Side-chain changes at an antibody interface with a DUF6894 protein

The starting design was an antibody Fv set against a mostly helical surface of a DUF6894 domain-containing protein from an Alphaproteobacteria bacterium. All structures were predicted, and every shift in binding was scored by a computational model rather than measured.

Target sequence: MRLVTAHMPRYYFNLRGRDALLQDEHGIPLPDGESAWYQAVRSAREVIRADLQIGIGWDGQAIEIIDESGIRIDEVPLHEVAQVFL

Starting design: VH: EVQLVESGPALVKPTQTLTLTCSFSGFSPSGSVISYSWIRQPPGKALEWLALIASFGGEEYITYSSSLKTRLTISKDTSKSQVVLTMTNMDPVDTATYYCARSSLKRLDGRKLFELWGRGTLVTVSS VL: QPVLTQPPSASGTPGQRVTISCSGSSSNIGNSFVSWYQQVPGTAPKLLIYGDSKRASGVPDRFSGSKSATSASLAISGLQSEDEADYYCAALYLGDDPSVVFGGGTKLTVL

Predicted structure:
């Protein structure tokens, strides 16, 4: 009678960028919101690395974490990530 | 409670290499990314940041002060709970108190730059 | 790269409100968060303010921080004799060679 199947929630990582919101249409199955947060920090770092040579600030830019119900449960501002490891 | 303790020689001769160790206790809290920095302060003078190291996603991220980067090496040994700074070609102007400091990025509380400091260790460079 | 500019000294009497300025540029204060540190002579610095205006744990609410454009300010209301210390601002420089930059420090005297 008991189901053995484990469900791993899917999280979506939207980039609120300079000119637009770039939606993540695929998402990633992750165990919980904390795991999603670490993934968002990783994604933010990749955006920072790609954008660092432009010298334009990341004010207002963030990775938004959306759960499978479509709710924004968290966000990672890009300028906060830079402070940890430049 | 987390503590940072700097250790190393109190006296270094000019041209020698300085090696400083920062011993830290405790784990990275869940939902956080931790970085360690070295900061120095010559007697009676302002603070100067030297280097930063963070471990994240199985990789290390290192940044050095641009004016000193050819003389500095920072590393972290997580198994020993230590961060190590090496500074080559020491000169009397490098006489300072050297501090280890911790920064964090926490999921719900944002980031705190140099939230925790060691007591510092005075390094005198003299012949 | 420019360092952050603080007045070298400030003073006030007990009970007064004093402010300490920290001037930078769009490449540091304008693009990152400002932190403030208190250093009592002979001791290590202690975090007072992070994220421009958030107080660190255990810091009295008479300490406050603010930022406007490329400048930041630390305000101390209800000044007390134990507030006599050196105060440093810090921010990130987010140019080609990213770094942490400090202000030159302000020696606060309580008269």
């Amino acid at each position: 009678m008991r189901l053995v199947t484990a469900h791993m929630p899917r999280y979506y990582f939207n980039l609120r960028g300079r000119d637009a919101l770039l939606q993540d249409e695929h998402g990633i199955p992750l165990p919980d919101g904390e795991s999603a947060w670490y993934q968002a920090v990783r994604s933010a770092r990749e955006v920072i690395r790609a954008d660092l040579q432009i010298g334009i600030g990341w004010d207002g830019q963030a990775i938004e974490i959306i759960d499978e119900s479509g709710i924004r449960i968290d966000e990672v501002p890009l300028h906060e990530v830079a402070q940890v490891f430049l | 409670e987390v503590q940072l303790v700097e250790s190393g020689p109190a006296l270094v001769k000019p041209t020698q290499t300085l090696t400083l160790t920062c011993s830290f206790s405790g784990f990275s809290p869940s939902g956080s990314v931790i970085s360690y920095s070295w900061i120095r302060q010559p007697p009676g003078k302002a603070l100067e940041w030297l280097a930063l190291i963070a471990s994240f996603g199985g990789e290390e991220y290192i940044t050095y002060s641009s004016s000193l980067k050819t003389r500095l090496t920072i590393s972290k040994d997580t198994s020993k709970s230590q961060v190590v700074l090496t500074m080559t070609n020491m000169d009397p102007v490098d006489t300072a108190t050297y501090y280890c400091a911790r920064s964090s990025l926490k999921r719900l509380d944002g980031r705190k730059l140099f939230e925790l400091w060691g007591r510092g260790t005075l390094v005198t460079v003299s012949s | 790269q420019p360092v952050l500019t603080q007045p070298p000294s400030a003073s006030g009497t007990p009970g007064q409100r004093v402010t300490i300025s920290c001037s930078g540029s769009s490449s540091n204060i304008g693009n990152s968060f400002v932190s403030w540190y208190q250093q009592v002579p002979g001791t290590a610095p202690k975090l007072l303010i992070y994220g421009d205006s958030k107080r660190a744990s255990g810091v009295p609410d008479r300490f406050s921080g603010s930022k406007s454009a490329t400048s930041a300010s630390l305000a101390i209301s209800g000044l007390q004799s134990e507030d006599e210390a050196d105060y440093y601002c810090a921010a990130l420089y987010l140019g080609d060679d990213p770094s942490v930059v400090f202000g030159g420090g302000t020696k606060l005297t309580v008269l």

With each chain numbered sequentially, the heavy-chain loops covered the target helix bearing Trp37, Tyr38, Val41 and Arg42, and reached across to Val84 and Phe85 near the target's C-terminus. The light chain met target Leu52, Trp58, His79, Gln83 and Leu86. This design was the initial running best.

The first mutant carried heavy-chain Leu105Val in CDR-H3, where leucine lay against target Trp37, Val41, Glu80, Val81 and Val84. Predicted affinity was about the same, and the change was not kept. Valine retained only Val84, while heavy-chain Ser30 and Gly31 gained hydrogen bonds to target Glu34, perhaps offsetting the lost packing.

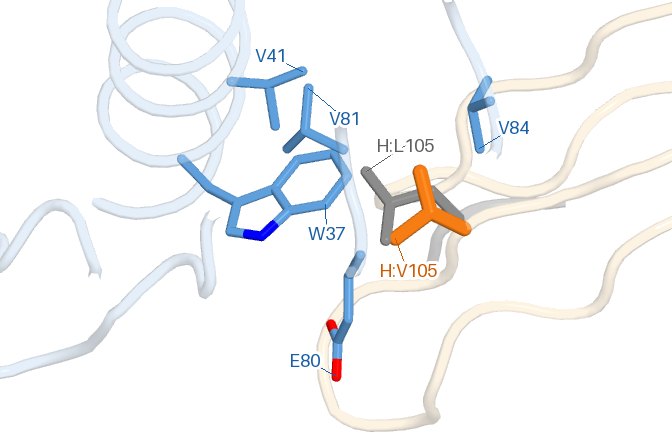
Heavy-chain Leu105Val, with the old side chain gray, the new one orange, and target Trp37, Val41, Glu80, Val81 and Val84 blue. Here and below, any dashes link polar atoms that lie close in one sampled model; only those that persist from model to model count as bonds in the text.

Heavy-chain Gly31Asp altered a CDR-H1 glycine whose backbone hydrogen-bonded to target Tyr38. The mutant scored below the running best. It could not be placed reliably on the target, so contacts offered no explanation.

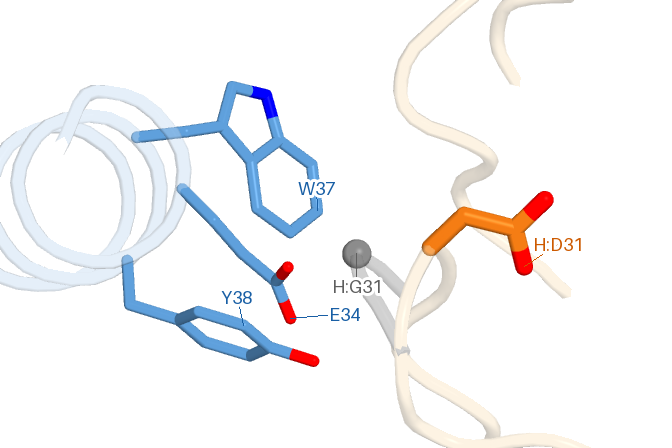
Heavy-chain Gly31Asp beside target Glu34, Trp37 and Tyr38.

In CDR-L3, light-chain Leu92Ile reshaped a side chain resting on target Gln83 and Leu86. Predicted affinity hardly moved, so leucine stayed. Isoleucine touched Gln83 but not Leu86, and packing against target Val84 and Leu52 thinned elsewhere, suggesting that small losses here were tolerable.

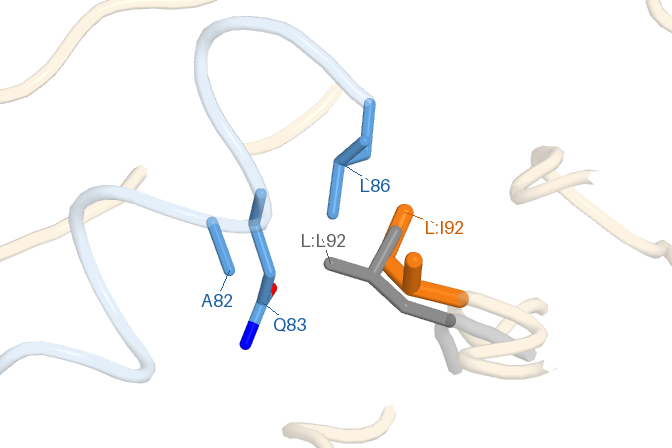
Light-chain Leu92Ile with target Ala82, Gln83 and Leu86.

Heavy-chain Gly31Ala added a methyl group at the glycine bonded to target Tyr38. It scored level with the running best and was set aside. Alanine only grazed target Glu34, Trp37 and Tyr38. Light-chain Phe33 gained a backbone hydrogen bond to target Gln83, while light-chain Pro98 left target Leu52. A small neutral group seemed easier to accommodate here than aspartate, possibly because acidic Glu34 was nearby.

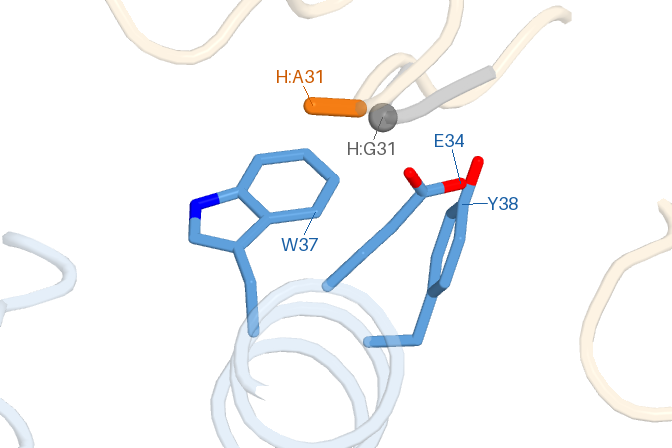
Heavy-chain Gly31Ala beside target Glu34, Trp37 and Tyr38.

Heavy-chain Val33Phe replaced a CDR-H1 valine nestled against target Trp37 and Tyr38. Predicted affinity fell, and valine was retained. No dependable binding geometry emerged, so crowding by the larger ring was only a possible cause.

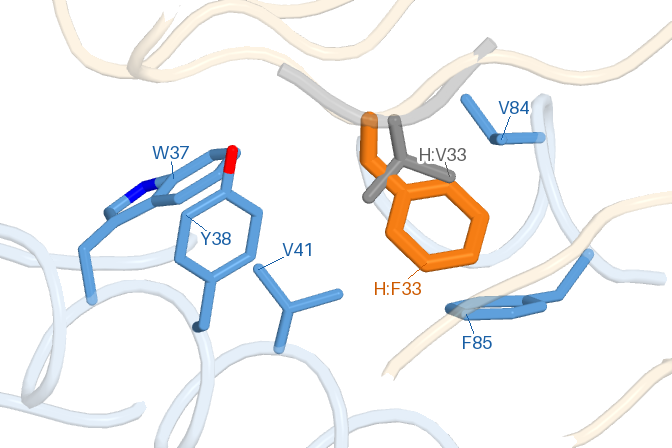
Heavy-chain Val33Phe among target Trp37, Tyr38, Val41, Val84 and Phe85.

Heavy-chain Gly57Glu changed a CDR-H2 glycine that scarcely reached target Arg42. Predicted affinity rose, making this mutant the running best. Glutamate lay along Arg42 and formed a salt bridge with it, a pairing of opposite charges that probably explained the gain. Elsewhere, heavy-chain Arg107 picked up target Glu34, and light-chain Pro98 lost target Leu52.

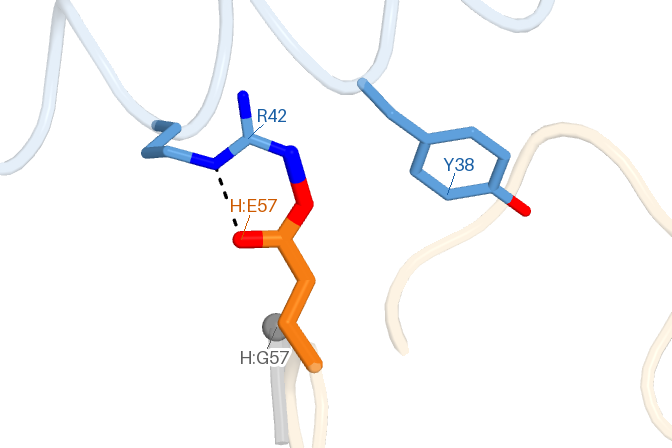
Heavy-chain Gly57Glu with target Tyr38 and Arg42.

Light-chain Asn31Gly removed a CDR-L1 side chain that hydrogen-bonded to the backbone of target Trp58. The score was essentially unchanged, and the running best stood. Glycine merely brushed target His79, so the lost bond apparently contributed little, as can happen when water is an equally good partner.

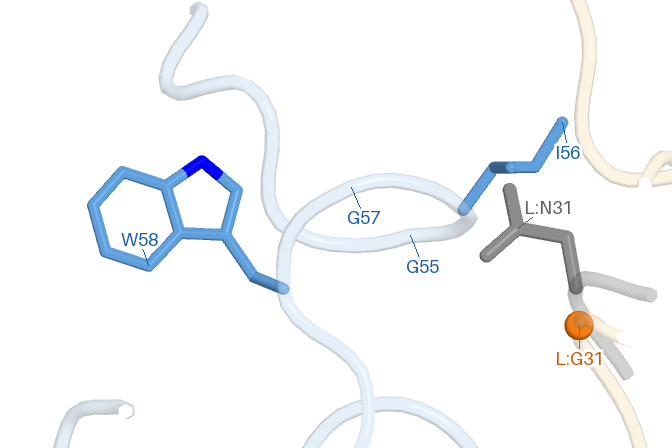
Light-chain Asn31Gly near target Gly55, Ile56, Gly57 and Trp58.

Also in CDR-L1, light-chain Phe33Asn replaced a ring that now contacted target His79, Glu80 and Gln83. Predicted affinity held about steady, and phenylalanine remained. Asparagine hydrogen-bonded to His79 and Gln83 and still leaned on Gln83, so polar contacts seemed to substitute evenly for aromatic packing.

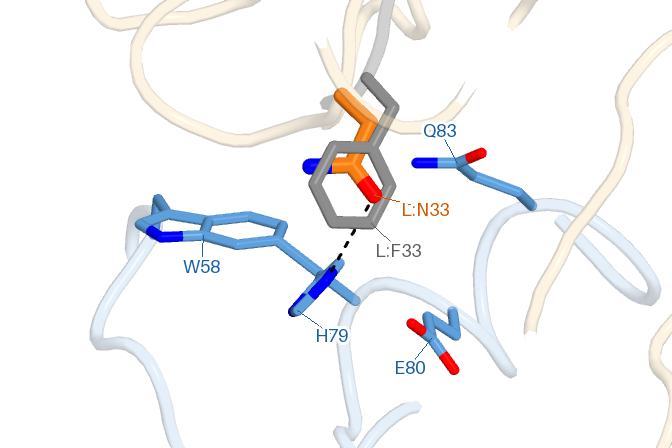
Light-chain Phe33Asn with target Trp58, His79, Glu80 and Gln83.

Heavy-chain Arg107Asn exchanged a CDR-H3 arginine that stretched over target Gly33, Glu34 and Trp37 and formed a salt bridge with Asp74. The change was expected to reduce affinity and was dropped. Asparagine kept only Trp37, presumably lacking both the reach and the charge for the rest.

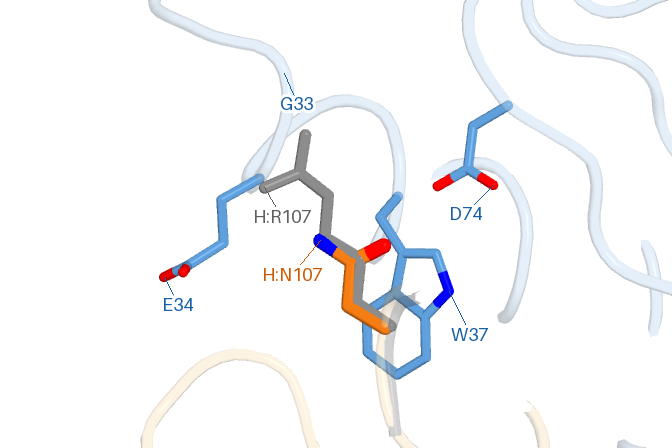
Heavy-chain Arg107Asn with target Gly33, Glu34, Trp37 and Asp74.

Heavy-chain Ser32Asp altered a CDR-H1 serine whose backbone hydrogen-bonded to target Tyr38. This mutant was inferior by the score, so serine stayed. Aspartate made only glancing contact with Tyr38, and heavy-chain Leu105 lost target Val81. The carboxylate may have shifted the loop away from its bonding position.

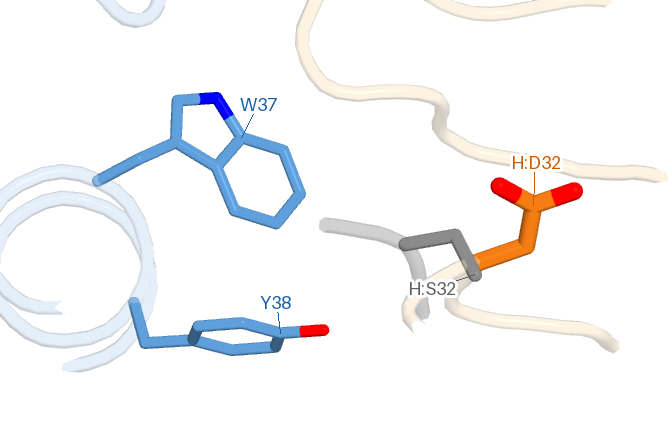
Heavy-chain Ser32Asp beside target Trp37 and Tyr38.

In CDR-H3, heavy-chain Lys106Pro replaced a lysine in marginal contact with target Trp37. Predicted affinity was lower, and the change was discarded. Proline's contact was equally faint, while light-chain Phe33 lost its packing against target Gln83. Local contacts explained little; a constrained backbone or the missing positive charge may have mattered.

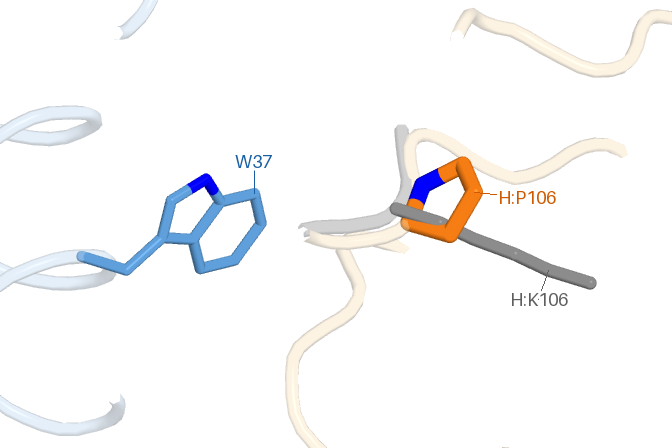
Heavy-chain Lys106Pro near target Trp37.

Light-chain Asn31Ile put a hydrophobic group in place of the amide bonded to the backbone of target Trp58. The mutant roughly matched the running best in score and was not adopted. Isoleucine just skimmed target His79, and light-chain Pro98 lost target Leu86. As with glycine, the hydrogen bond appeared dispensable.

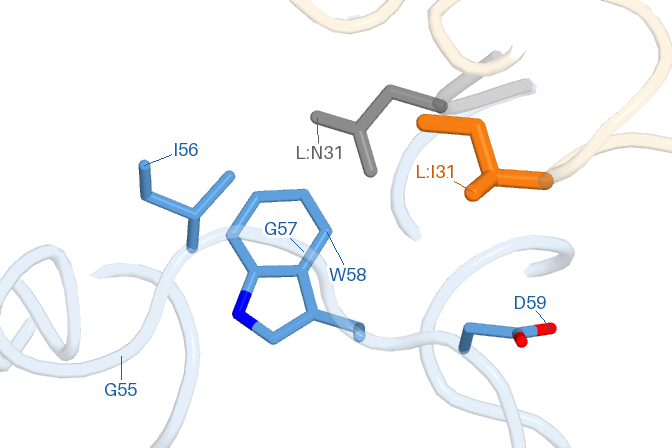
Light-chain Asn31Ile near target Gly55 through Asp59.

Light-chain Phe33Glu swapped the ring lying against target His79, Glu80 and Gln83 for an acid. It scored above the running best and took its place. Glutamate hydrogen-bonded to His79 and packed against His79 and Gln83, though it sat near the like charge of Glu80. Asparagine had also bonded to His79 without a gain, so glutamate's charge or longer reach may have made the difference.

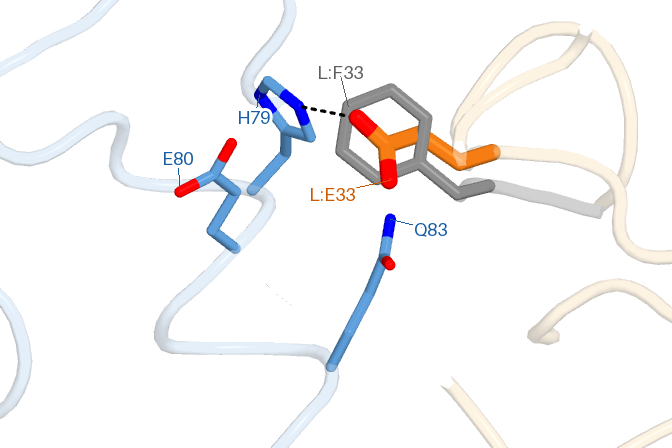
Light-chain Phe33Glu with target His79, Glu80 and Gln83.

Heavy-chain Phe56Leu changed a CDR-H2 residue seated among target Tyr38, Val41, Arg42 and Phe85. The change was expected to enhance affinity and was carried forward. Leucine kept the same partners, while heavy-chain Val33 and Glu57 gained packing against target Tyr38, and the heavy-chain Gly31 backbone bonded to target Glu34. Light-chain Glu33 no longer sat close to target Glu80, although some packing against target Gln83 and Leu86 was lost. The smaller side chain probably let neighboring residues settle against the helix.

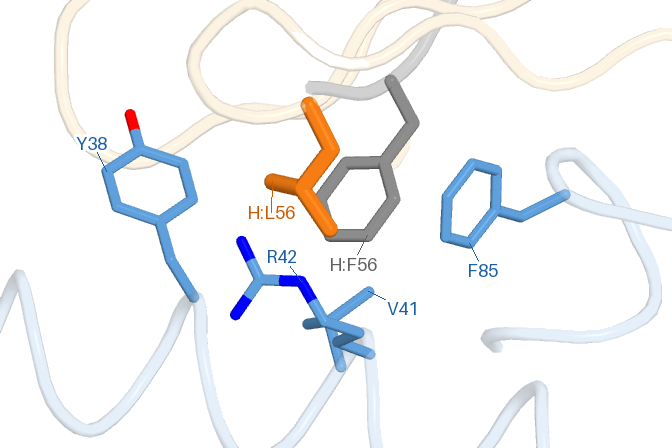
Heavy-chain Phe56Leu among target Tyr38, Val41, Arg42 and Phe85.

Heavy-chain Leu113Lys replaced a CDR-H3 leucine that hardly contacted target Gln83. Predicted affinity was higher, and the mutant became the running best. Lysine lay against Gln83 and hydrogen-bonded to the backbones of target Gln83 and Leu86, its amine likely satisfying oxygens that leucine could not. Heavy-chain Leu52 also gained packing against target Phe85 and Leu86, and heavy-chain Thr63 bonded to the Phe85 backbone, while heavy-chain Val33 lost target Tyr38.

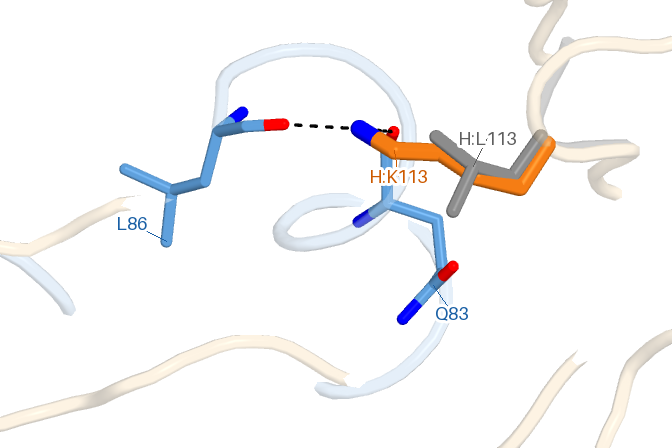
Heavy-chain Leu113Lys with target Gln83 and Leu86.

Heavy-chain Leu56Tyr revisited the leucine surrounded by target Tyr38, Val41, Arg42 and Phe85. Predicted affinity fell, so leucine was kept. Tyrosine hydrogen-bonded to the Tyr38 backbone and contacted Tyr38 and Arg42, but lost Val41 and Phe85. The new bond apparently did not repay the lost hydrophobic packing.

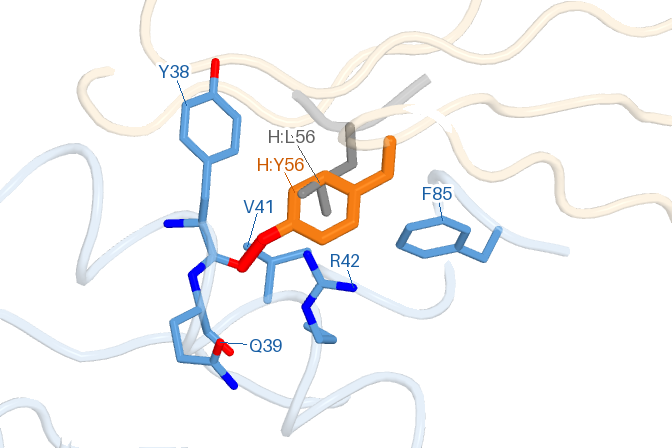
Heavy-chain Leu56Tyr among target Tyr38, Gln39, Val41, Arg42 and Phe85.

The overall best design combined heavy-chain Phe56Leu, Gly57Glu and Leu113Lys with light-chain Phe33Glu. It scored far above the start, and its interface was predicted with confidence.

Final design: VH: EVQLVESGPALVKPTQTLTLTCSFSGFSPSGSVISYSWIRQPPGKALEWLALIASLEGEEYITYSSSLKTRLTISKDTSKSQVVLTMTNMDPVDTATYYCARSSLKRLDGRKKFELWGRGTLVTVSS VL: QPVLTQPPSASGTPGQRVTISCSGSSSNIGNSEVSWYQQVPGTAPKLLIYGDSKRASGVPDRFSGSKSATSASLAISGLQSEDEADYYCAALYLGDDPSVVFGGGTKLTVL

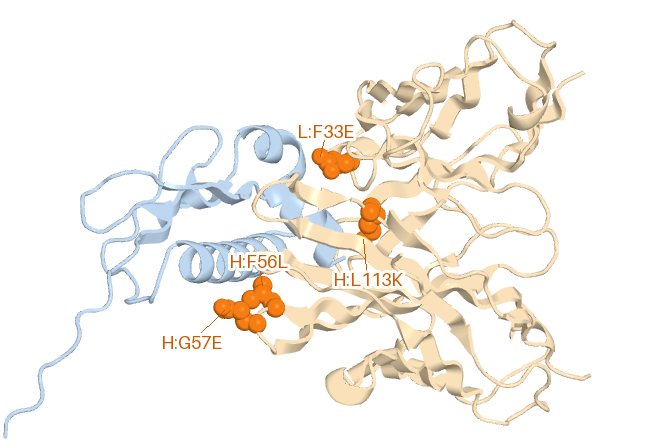
The whole final complex, with the target pale blue, the binder pale orange and the changed side chains as orange spheres.

For this target, the predictions favored a hydrophobic center bordered by well-placed charges. Heavy-chain Val33, Leu52, Leu56 and Leu105 covered the patch around target Trp37, Val41, Val84 and Phe85, with leucine preferred to either aromatic residue at position 56. Around it, the favored heavy-chain residues were glutamate at 57 for target Arg42, arginine at 107 for target Asp74, and lysine at 113 for the target's C-terminal backbone. Light-chain position 33 did best with glutamate beside target His79, whereas light-chain positions 31 and 92 tolerated the changes tried. In the heavy chain, the predictions argued against aspartate at 31 or 32, a bulky ring at 33 or 56, proline at 106, and a short neutral side chain at 107.